A nanobody and its variants against a winged helix protein

The target is a winged helix DNA-binding domain-containing protein from Actinomycetes: MIDGLDPLIHAPKRLAAMAILANSSSTSFKFLKDHLKLADSDLSKQMSALESAGYITASKEGLGRGSSTTFRMTSAGRRAYESHRNALRALLDPR

The starting binder is a nanobody (VHH) of 121 residues: QVQLVESGGGMVQPGGSLRLSCAASGFTFSLNMMSWVRRAPGKGPEWVSTITAFSSVTSYAESVEGRFTISRDNAKNTLYLQMNSLKPEDTALYYCAKKSLLDIGNYSYYWGQGTQVTVSS

The two are predicted to dock like this:
Amino acid sequence: MIDGLDPLIHAPKRLAAMAILANSSSTSFKFLKDHLKLADSDLSKQMSALESAGYITASKEGLGRGSSTTFRMTSAGRRAYESHRNALRALLDPR
Amino acid sequence: QVQLVESGGGMVQPGGSLRLSCAASGFTFSLNMMSWVRRAPGKGPEWVSTITAFSSVTSYAESVEGRFTISRDNAKNTLYLQMNSLKPEDTALYYCAKKSLLDIGNYSYYWGQGTQVTVSS
Repeated sequence: MIDGLDPLIHAPKRLAAMAILANSSSTSFKFLKDHLKLADSDLSKQMSALESAGYITASKEGLGRGSSTTFRMTSAGRRAYESHRNALRALLDPR
Repeated sequence: QVQLVESGGGMVQPGGSLRLSCAASGFTFSLNMMSWVRRAPGKGPEWVSTITAFSSVTSYAESVEGRFTISRDNAKNTLYLQMNSLKPEDTALYYCAKKSLLDIGNYSYYWGQGTQVTVSS
């Protein structure tokens, strides 16, 4: 076990998604899919894992089939992400 | 199948302490946030505390903050609630809860059977 690293956040696809969310108030499913170049099912799987962990929330905007999904970090998710970043920085630059 | 089994309840005097446990199975415990919820006599469910996956962040209801501590042992698939400075108003049936994501943004909860905590003189 590496001190302070979050194994859920450290997965490449989830790390990239959290980094994007850390720099915006919210982001859409379509934006993340296009930016990360993931299939719908793969992105959905990654975001569901983050939601189950308590790191993000999802909301649907619009009605019926035309609705879209928007993601936001929770306050707990932001704290977990920042803690992970700090631990990783310390590991990569120990001095 | 998801299974949650609470234990550790009992009768204590005001000011006393108890430690609740919740044994979890049927899912990957370490990847899931977990919560404690309680139900006092004649009242609906009340959220008590939540811990995120990998024990990174905890949160508490105002009524218990500073007195209760949520923790988890991912190697043993066990959730804990340390309850200190117990008050009569903490008397309730305490449940371990796991979020079940039905689809993105749509979820329900799994509950155990609960463990009774009674605080009285």

The site is mostly helical, taking in target L8, the stretch from S44 to A53 and another from A76 to A80. Target loops add D6, P7, G54 and Y55, and strands add residues such as K60 and F71. At the start, the binder's CDR1 meets target L8 and S52 to G54, CDR2 lies around target Y55, and CDR3 reaches from target E51 to F71.

Numbering is sequential along each chain and follows no antibody scheme. All structures and binding outcomes here are computed, and none is measured.

1. If the starting design acquires Y107→K, which way does binding move? Downward, most likely. Binder Y107 in CDR3 only grazes target E51, and the lysine variant cannot be placed reliably on the target. So faint a contact does not explain the loss, and tyrosine stays.

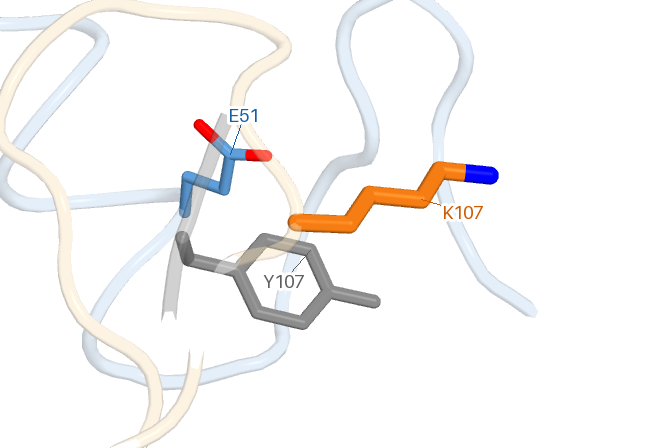
Y107→K is shown near target E51, with the old side chain gray, the new one orange and the target's residues blue. Here and below, any dashes link polar atoms that lie close in one sampled model; the text goes by what most predictions agree on, which may be fewer bonds.

2. How does L101→I change affinity for the target? It probably lowers it. Binder L101 in CDR3 rests against target S48 and E51, while the variant's position is uncertain. Isoleucine branches closer to the backbone, which may fit this helix surface less well despite its equal size.

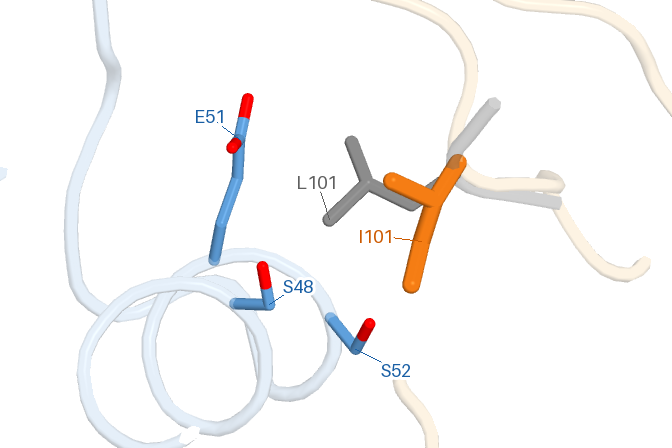
L101→I is shown with target S48, E51 and S52, the variant laid onto the earlier design's pose.

3. Would the M33→A variant bind better or worse than the starting design? Better, by prediction, and it becomes the best design so far. This CDR1 residue keeps its backbone hydrogen bond with target S52 and its packing on target A53, giving up only target G54. Meanwhile, binder S55 gains a hydrogen bond to target Y55, binder V57 meets target A80, and the backbone of binder T58 bonds to target R79. Removing methionine's bulk may let neighboring CDR2 settle closer.

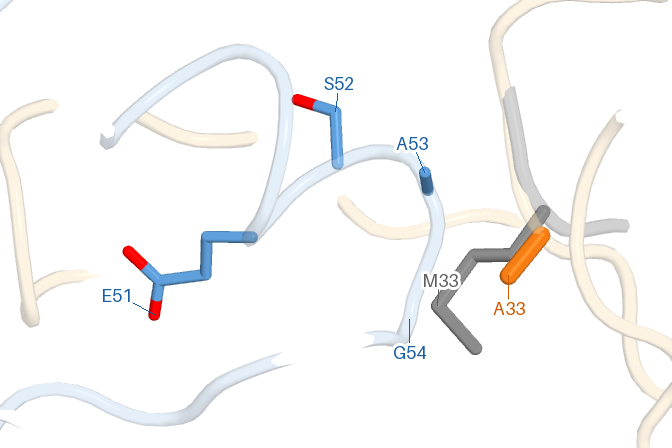
M33→A is shown with target E51, S52, A53 and G54.

4. Following F54→Y and D103→G, how does the binder compare with the best design so far? It is predicted to bind better, and both replacements carry forward. In CDR2, tyrosine lies against target P7 and L8 just as phenylalanine does. In CDR3, glycine gives up aspartate's salt bridge with target K60 and makes no lasting contact. Binder S55 also loses its hydrogen bond to target Y55. These contacts do not explain the gain, and neither replacement can be credited alone.

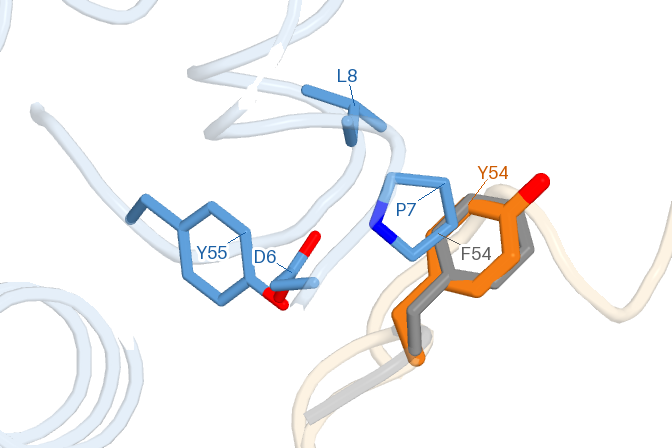
F54→Y is shown with target D6, P7, L8 and Y55.

5. Could T58→Y with S59→F weaken the interaction? Yes, it likely weakens it greatly. Binder T58 bonds through its backbone to target R79, which binder S59 just brushes, and the variant has no dependable pose. Two aromatic rings may crowd this end of CDR2, though their effects cannot be separated.

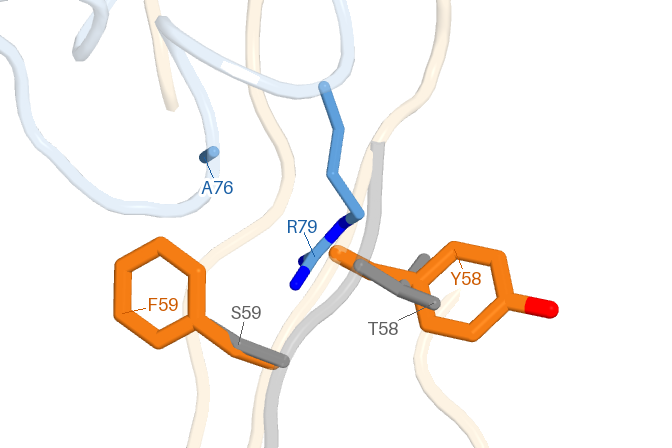
T58→Y and S59→F are shown with target A76 and R79.

6. True or false: compared with the best design so far, G105→D changes binding very little. False; predicted binding deteriorates. Binder G105 lightly touches target E51 and A58. Aspartate instead leans on target S59, while binder I104 loses its packing against target S44 and F71. Glycine's flexibility may be what lets CDR3 seat that isoleucine.

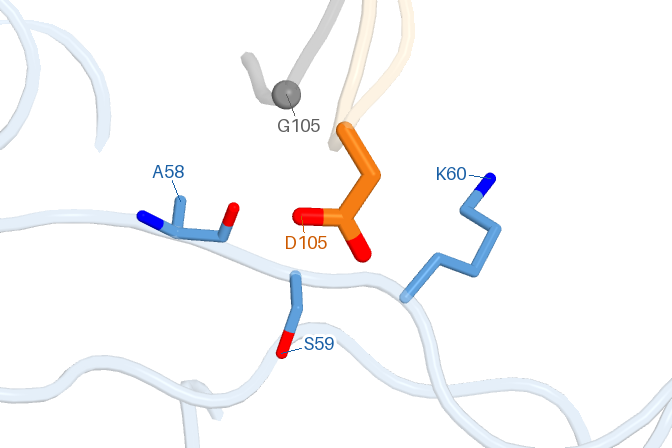
G105→D is shown with target A58, S59 and K60, the old binder laid onto the new pose.

7. Suppose the best design so far acquires V57→W: which way does binding move? Most likely downward. Both side chains pack against target A76, R79 and A80, and binder Y54 adds a contact with target M1. The contacts offer no clear cause, although a large indole may sit awkwardly against this helix.

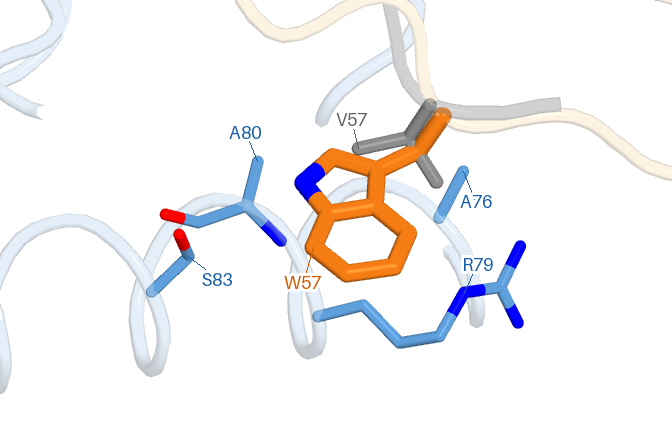
V57→W is shown with target A76, R79, A80 and S83.

8. How do L31→I and Y54→W together change affinity? They probably leave it unchanged, and neither is kept. Isoleucine, like leucine, only skims target L8, S52 and A53. Tryptophan takes over tyrosine's packing on target P7 and L8, so each position keeps both its broad chemistry and its partners.

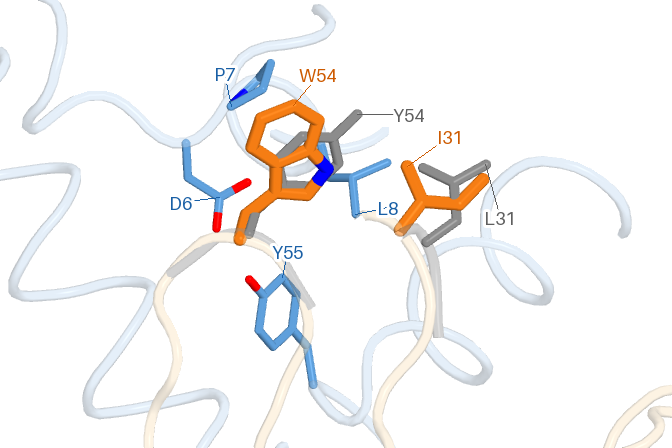
L31→I and Y54→W are shown with target D6, P7, L8 and Y55.

9. Would a variant with A53→F and V57→T bind better or worse than the best design so far? Far worse, by prediction. Binder A53 nestles against target A53, and its backbone hydrogen-bonds to both that residue's backbone and target Y55. Binder V57 covers target A76, R79 and A80. The variant cannot be placed with confidence: phenylalanine may pry the backbones apart, threonine may be too polar for the helix face, or both.

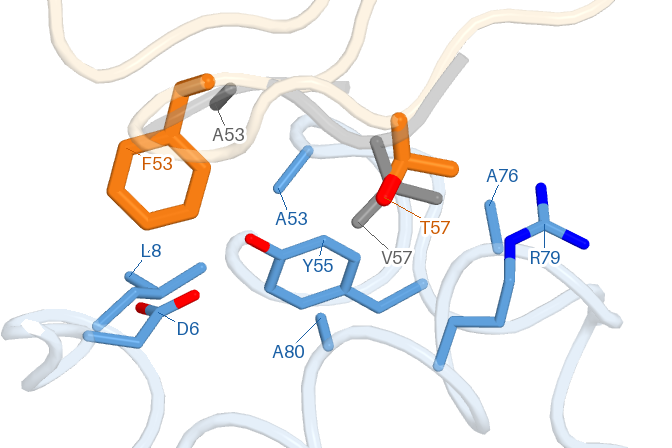
A53→F and V57→T are shown with target L8, A53, Y55, A76, R79 and A80.

10. After V57→D and S59→Y, how does the binder compare with the best design so far? It is expected to bind much worse. No reliable pose emerges to compare with valine's packing on target A76, R79 and A80 or serine's light touch on R79. Burying a charge against two alanines could be costly even beside an arginine, but tyrosine may share the blame.

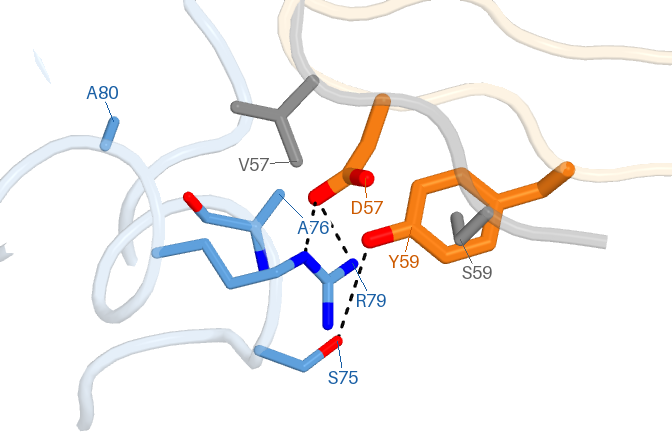
V57→D and S59→Y are shown with target S75, A76, R79 and A80.

11. Could Y54→W alone weaken the interaction? Unlikely; predicted binding stays similar, and tyrosine remains. Where tyrosine covers target P7 and L8, tryptophan covers target D6 and P7 and hydrogen-bonds to the backbone of target L5. Binder L31 gains packing on target L8, and binder S55 bonds to target Y55. The new contacts bring no clear advantage, suggesting that this patch accepts either ring.

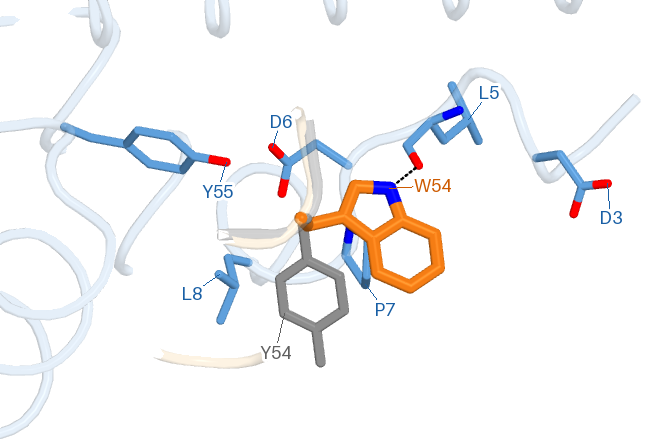
Y54→W is shown with target L5, D6, P7, L8 and Y55.

12. True or false: T52→L makes little difference to the binding of the best design so far. False; modelled binding improves, and leucine carries forward. It keeps threonine's contacts with target G54 and Y55 and also reaches target A76. Binder Y54 gains packing on target A53, while binder S55 trades contacts with target D6 and A80 for a hydrogen bond to target Y55. The longer, nonpolar side chain plausibly fills space between the target's loop and helix.

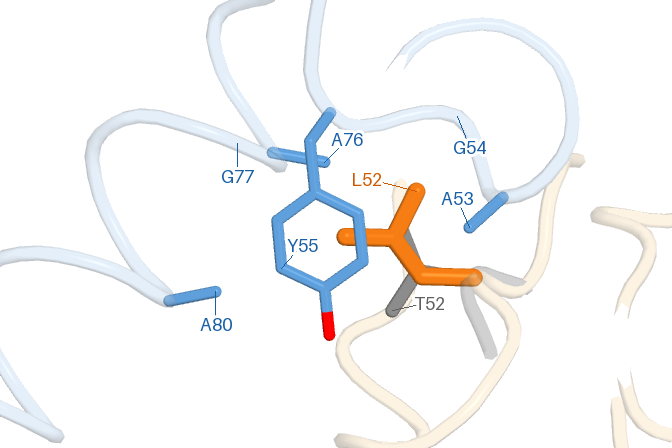
T52→L is shown with target G54, Y55, A76, G77 and A80.

13. If that design now takes L52→V, where does binding go? Downward, most likely. Valine holds target G54 and Y55 but, like threonine, falls short of A76, which supports the idea that reach matters. Binder I104 gains target F29, but three links disappear: binder Y54 against target A53, the hydrogen bond from binder S55 to target Y55, and the salt bridge from binder K99 to target E51.

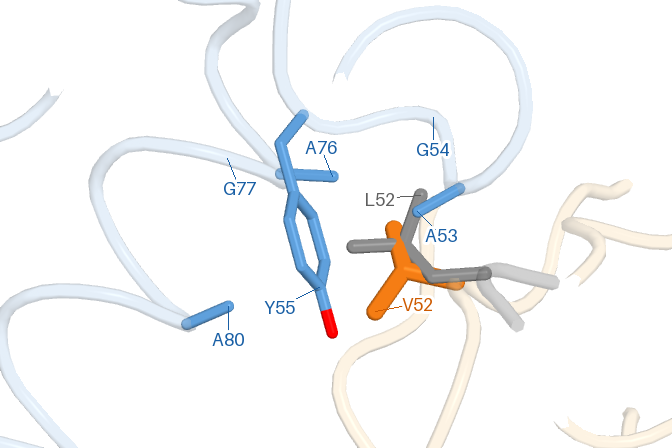
L52→V is shown with target G54, Y55, A76, G77 and A80.

14. How does V57→W change affinity with binder L52 in place? It probably lowers it sharply. Packing shifts from target A76, R79 and A80 to R79, A80 and S83. Binder Y54, S55 and K99 lose the same links as in the previous variant, and binder I104 again meets target F29. Changes this widespread suggest that the bulky ring displaces the binder.

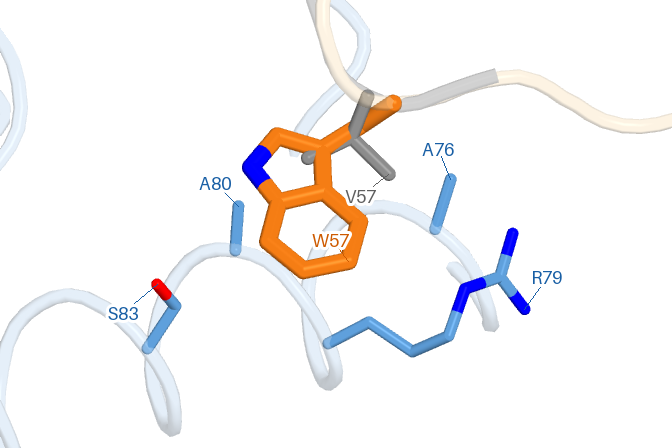
V57→W is shown with target A76, R79, A80 and S83.

15. Would the S55→R variant bind better or worse than the best design so far? Much worse, as computed. Binder S55 makes two hydrogen bonds to target Y55, one through its backbone, and the arginine variant finds no convincing pose. A long, charged side chain probably cannot fit where serine approaches so closely.

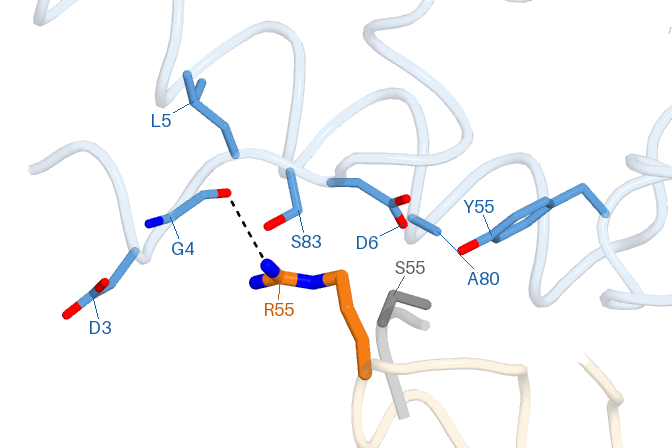
S55→R is shown with target D3, D6, Y55, A80 and S83.

16. Following V57→E, how does the binder compare with the best design so far? It is predicted to bind far worse. Valine's contacts with target A76, R79 and A80 give way to an uncertain pose. Glutamate could in principle pair with R79, but this surface seems to favor compact, nonpolar packing, consistent with the other replacements of binder V57.

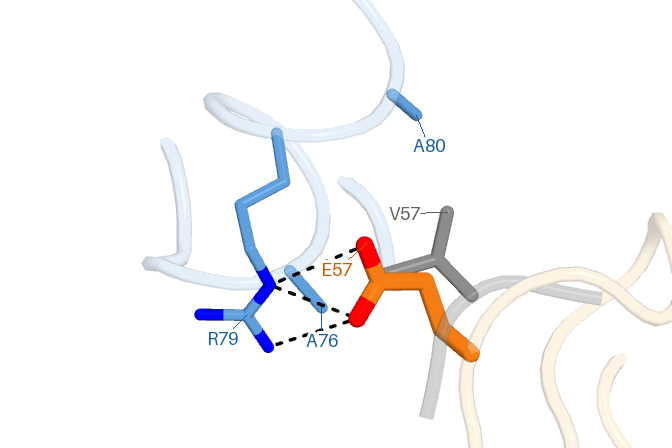
V57→E is shown with target A76, R79 and A80.

17. Could I104→D weaken the interaction? Yes, it likely does. Binder I104 sits among target S44, M47, S48, T69 and F71, with a backbone hydrogen bond to target K60. Aspartate merely grazes K60 and T69, and binder S55 loses a hydrogen bond to target Y55. A short, charged group presumably cannot stand in for hydrocarbon beside methionine and phenylalanine.

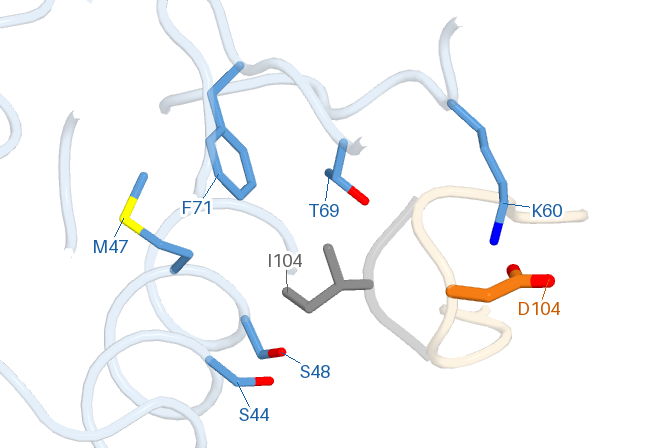
I104→D is shown with target S44, M47, S48, K60, T69 and F71.

18. True or false: Y54→L with S55→Y leaves binding close to that of the best design so far. False; predicted binding deteriorates severely. Binder Y54 contacts target P7, L8, A53 and Y55, and binder S55 bonds to target Y55, whereas the variant has no trustworthy placement. Losing a ring at one position or crowding the next could each be responsible.

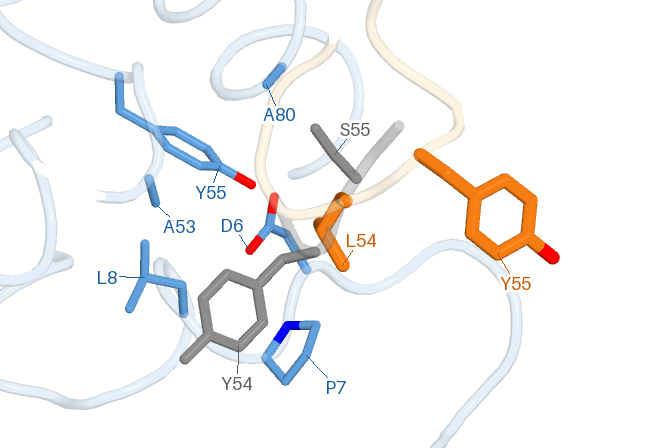
Y54→L and S55→Y are shown with target P7, L8, A53 and Y55, the variant laid onto the earlier design's pose.

19. If the best design so far acquires L31→E, which way does binding move? Upward, most likely, and the replacement is kept. Leucine and glutamate both only skim target S52 and A53, so the contacts leave the gain unexplained. A charged side chain may simply suit this edge of the interface, where it could remain in water.

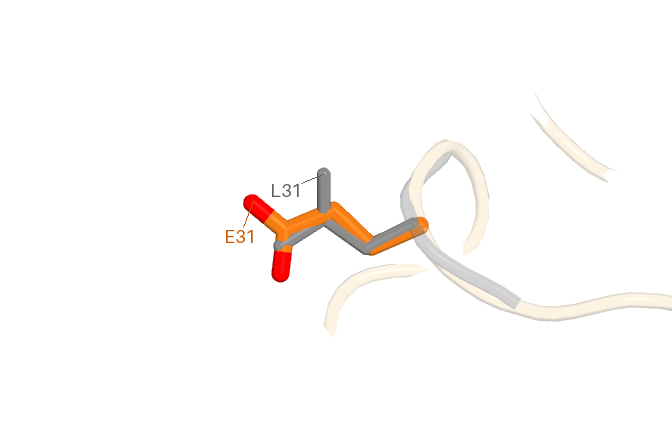
L31→E is shown with no target residue close enough to be drawn.

The best design overall carries L31→E, M33→A, T52→L, F54→Y and D103→G: QVQLVESGGGMVQPGGSLRLSCAASGFTFSENAMSWVRRAPGKGPEWVSTILAYSSVTSYAESVEGRFTISRDNAKNTLYLQMNSLKPEDTALYYCAKKSLLGIGNYSYYWGQGTQVTVSS

It is predicted to bind far better than the start, with moderate confidence in the modelled interface.

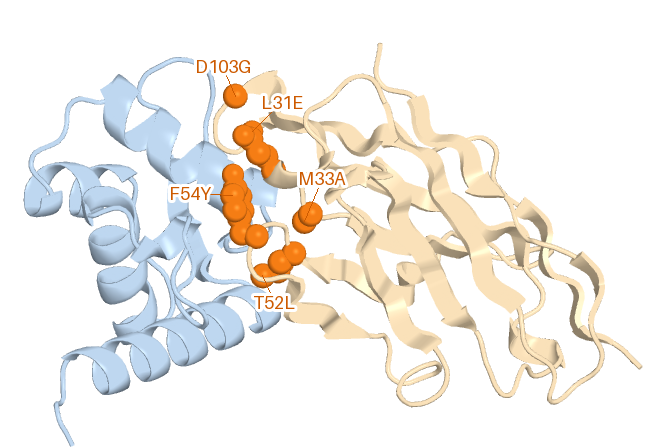
The whole final complex is shown with the target pale blue, the binder pale orange and the side chains that differ from the start as orange spheres.

What does this target want from a binder? The predictions favor a close fit around target S52 to Y55, with small residues at binder positions 33 and 53, whose backbones pair with the target's, and serine at 55 to bond with target Y55. They favor leucine's reach at binder 52, an aromatic ring at 54 beside target P7 and L8, and compact valine at 57 against target A76, R79 and A80, supported by the backbone of binder T58.

In CDR3, the favored design has L101 against target S48 and E51, K99 paired with target E51, nonpolar I104 against target M47 and F71, and glycine at 105. Glutamate is preferred to leucine at peripheral binder position 31. The predictions argue against negative charge at binder 57, 104 and 105, bulk at 55 and 57, early-branching side chains at 52 and 101, and lysine at 107. Aromatic rings at binder 53, 58 and 59 also look risky, though they appear only in paired replacements.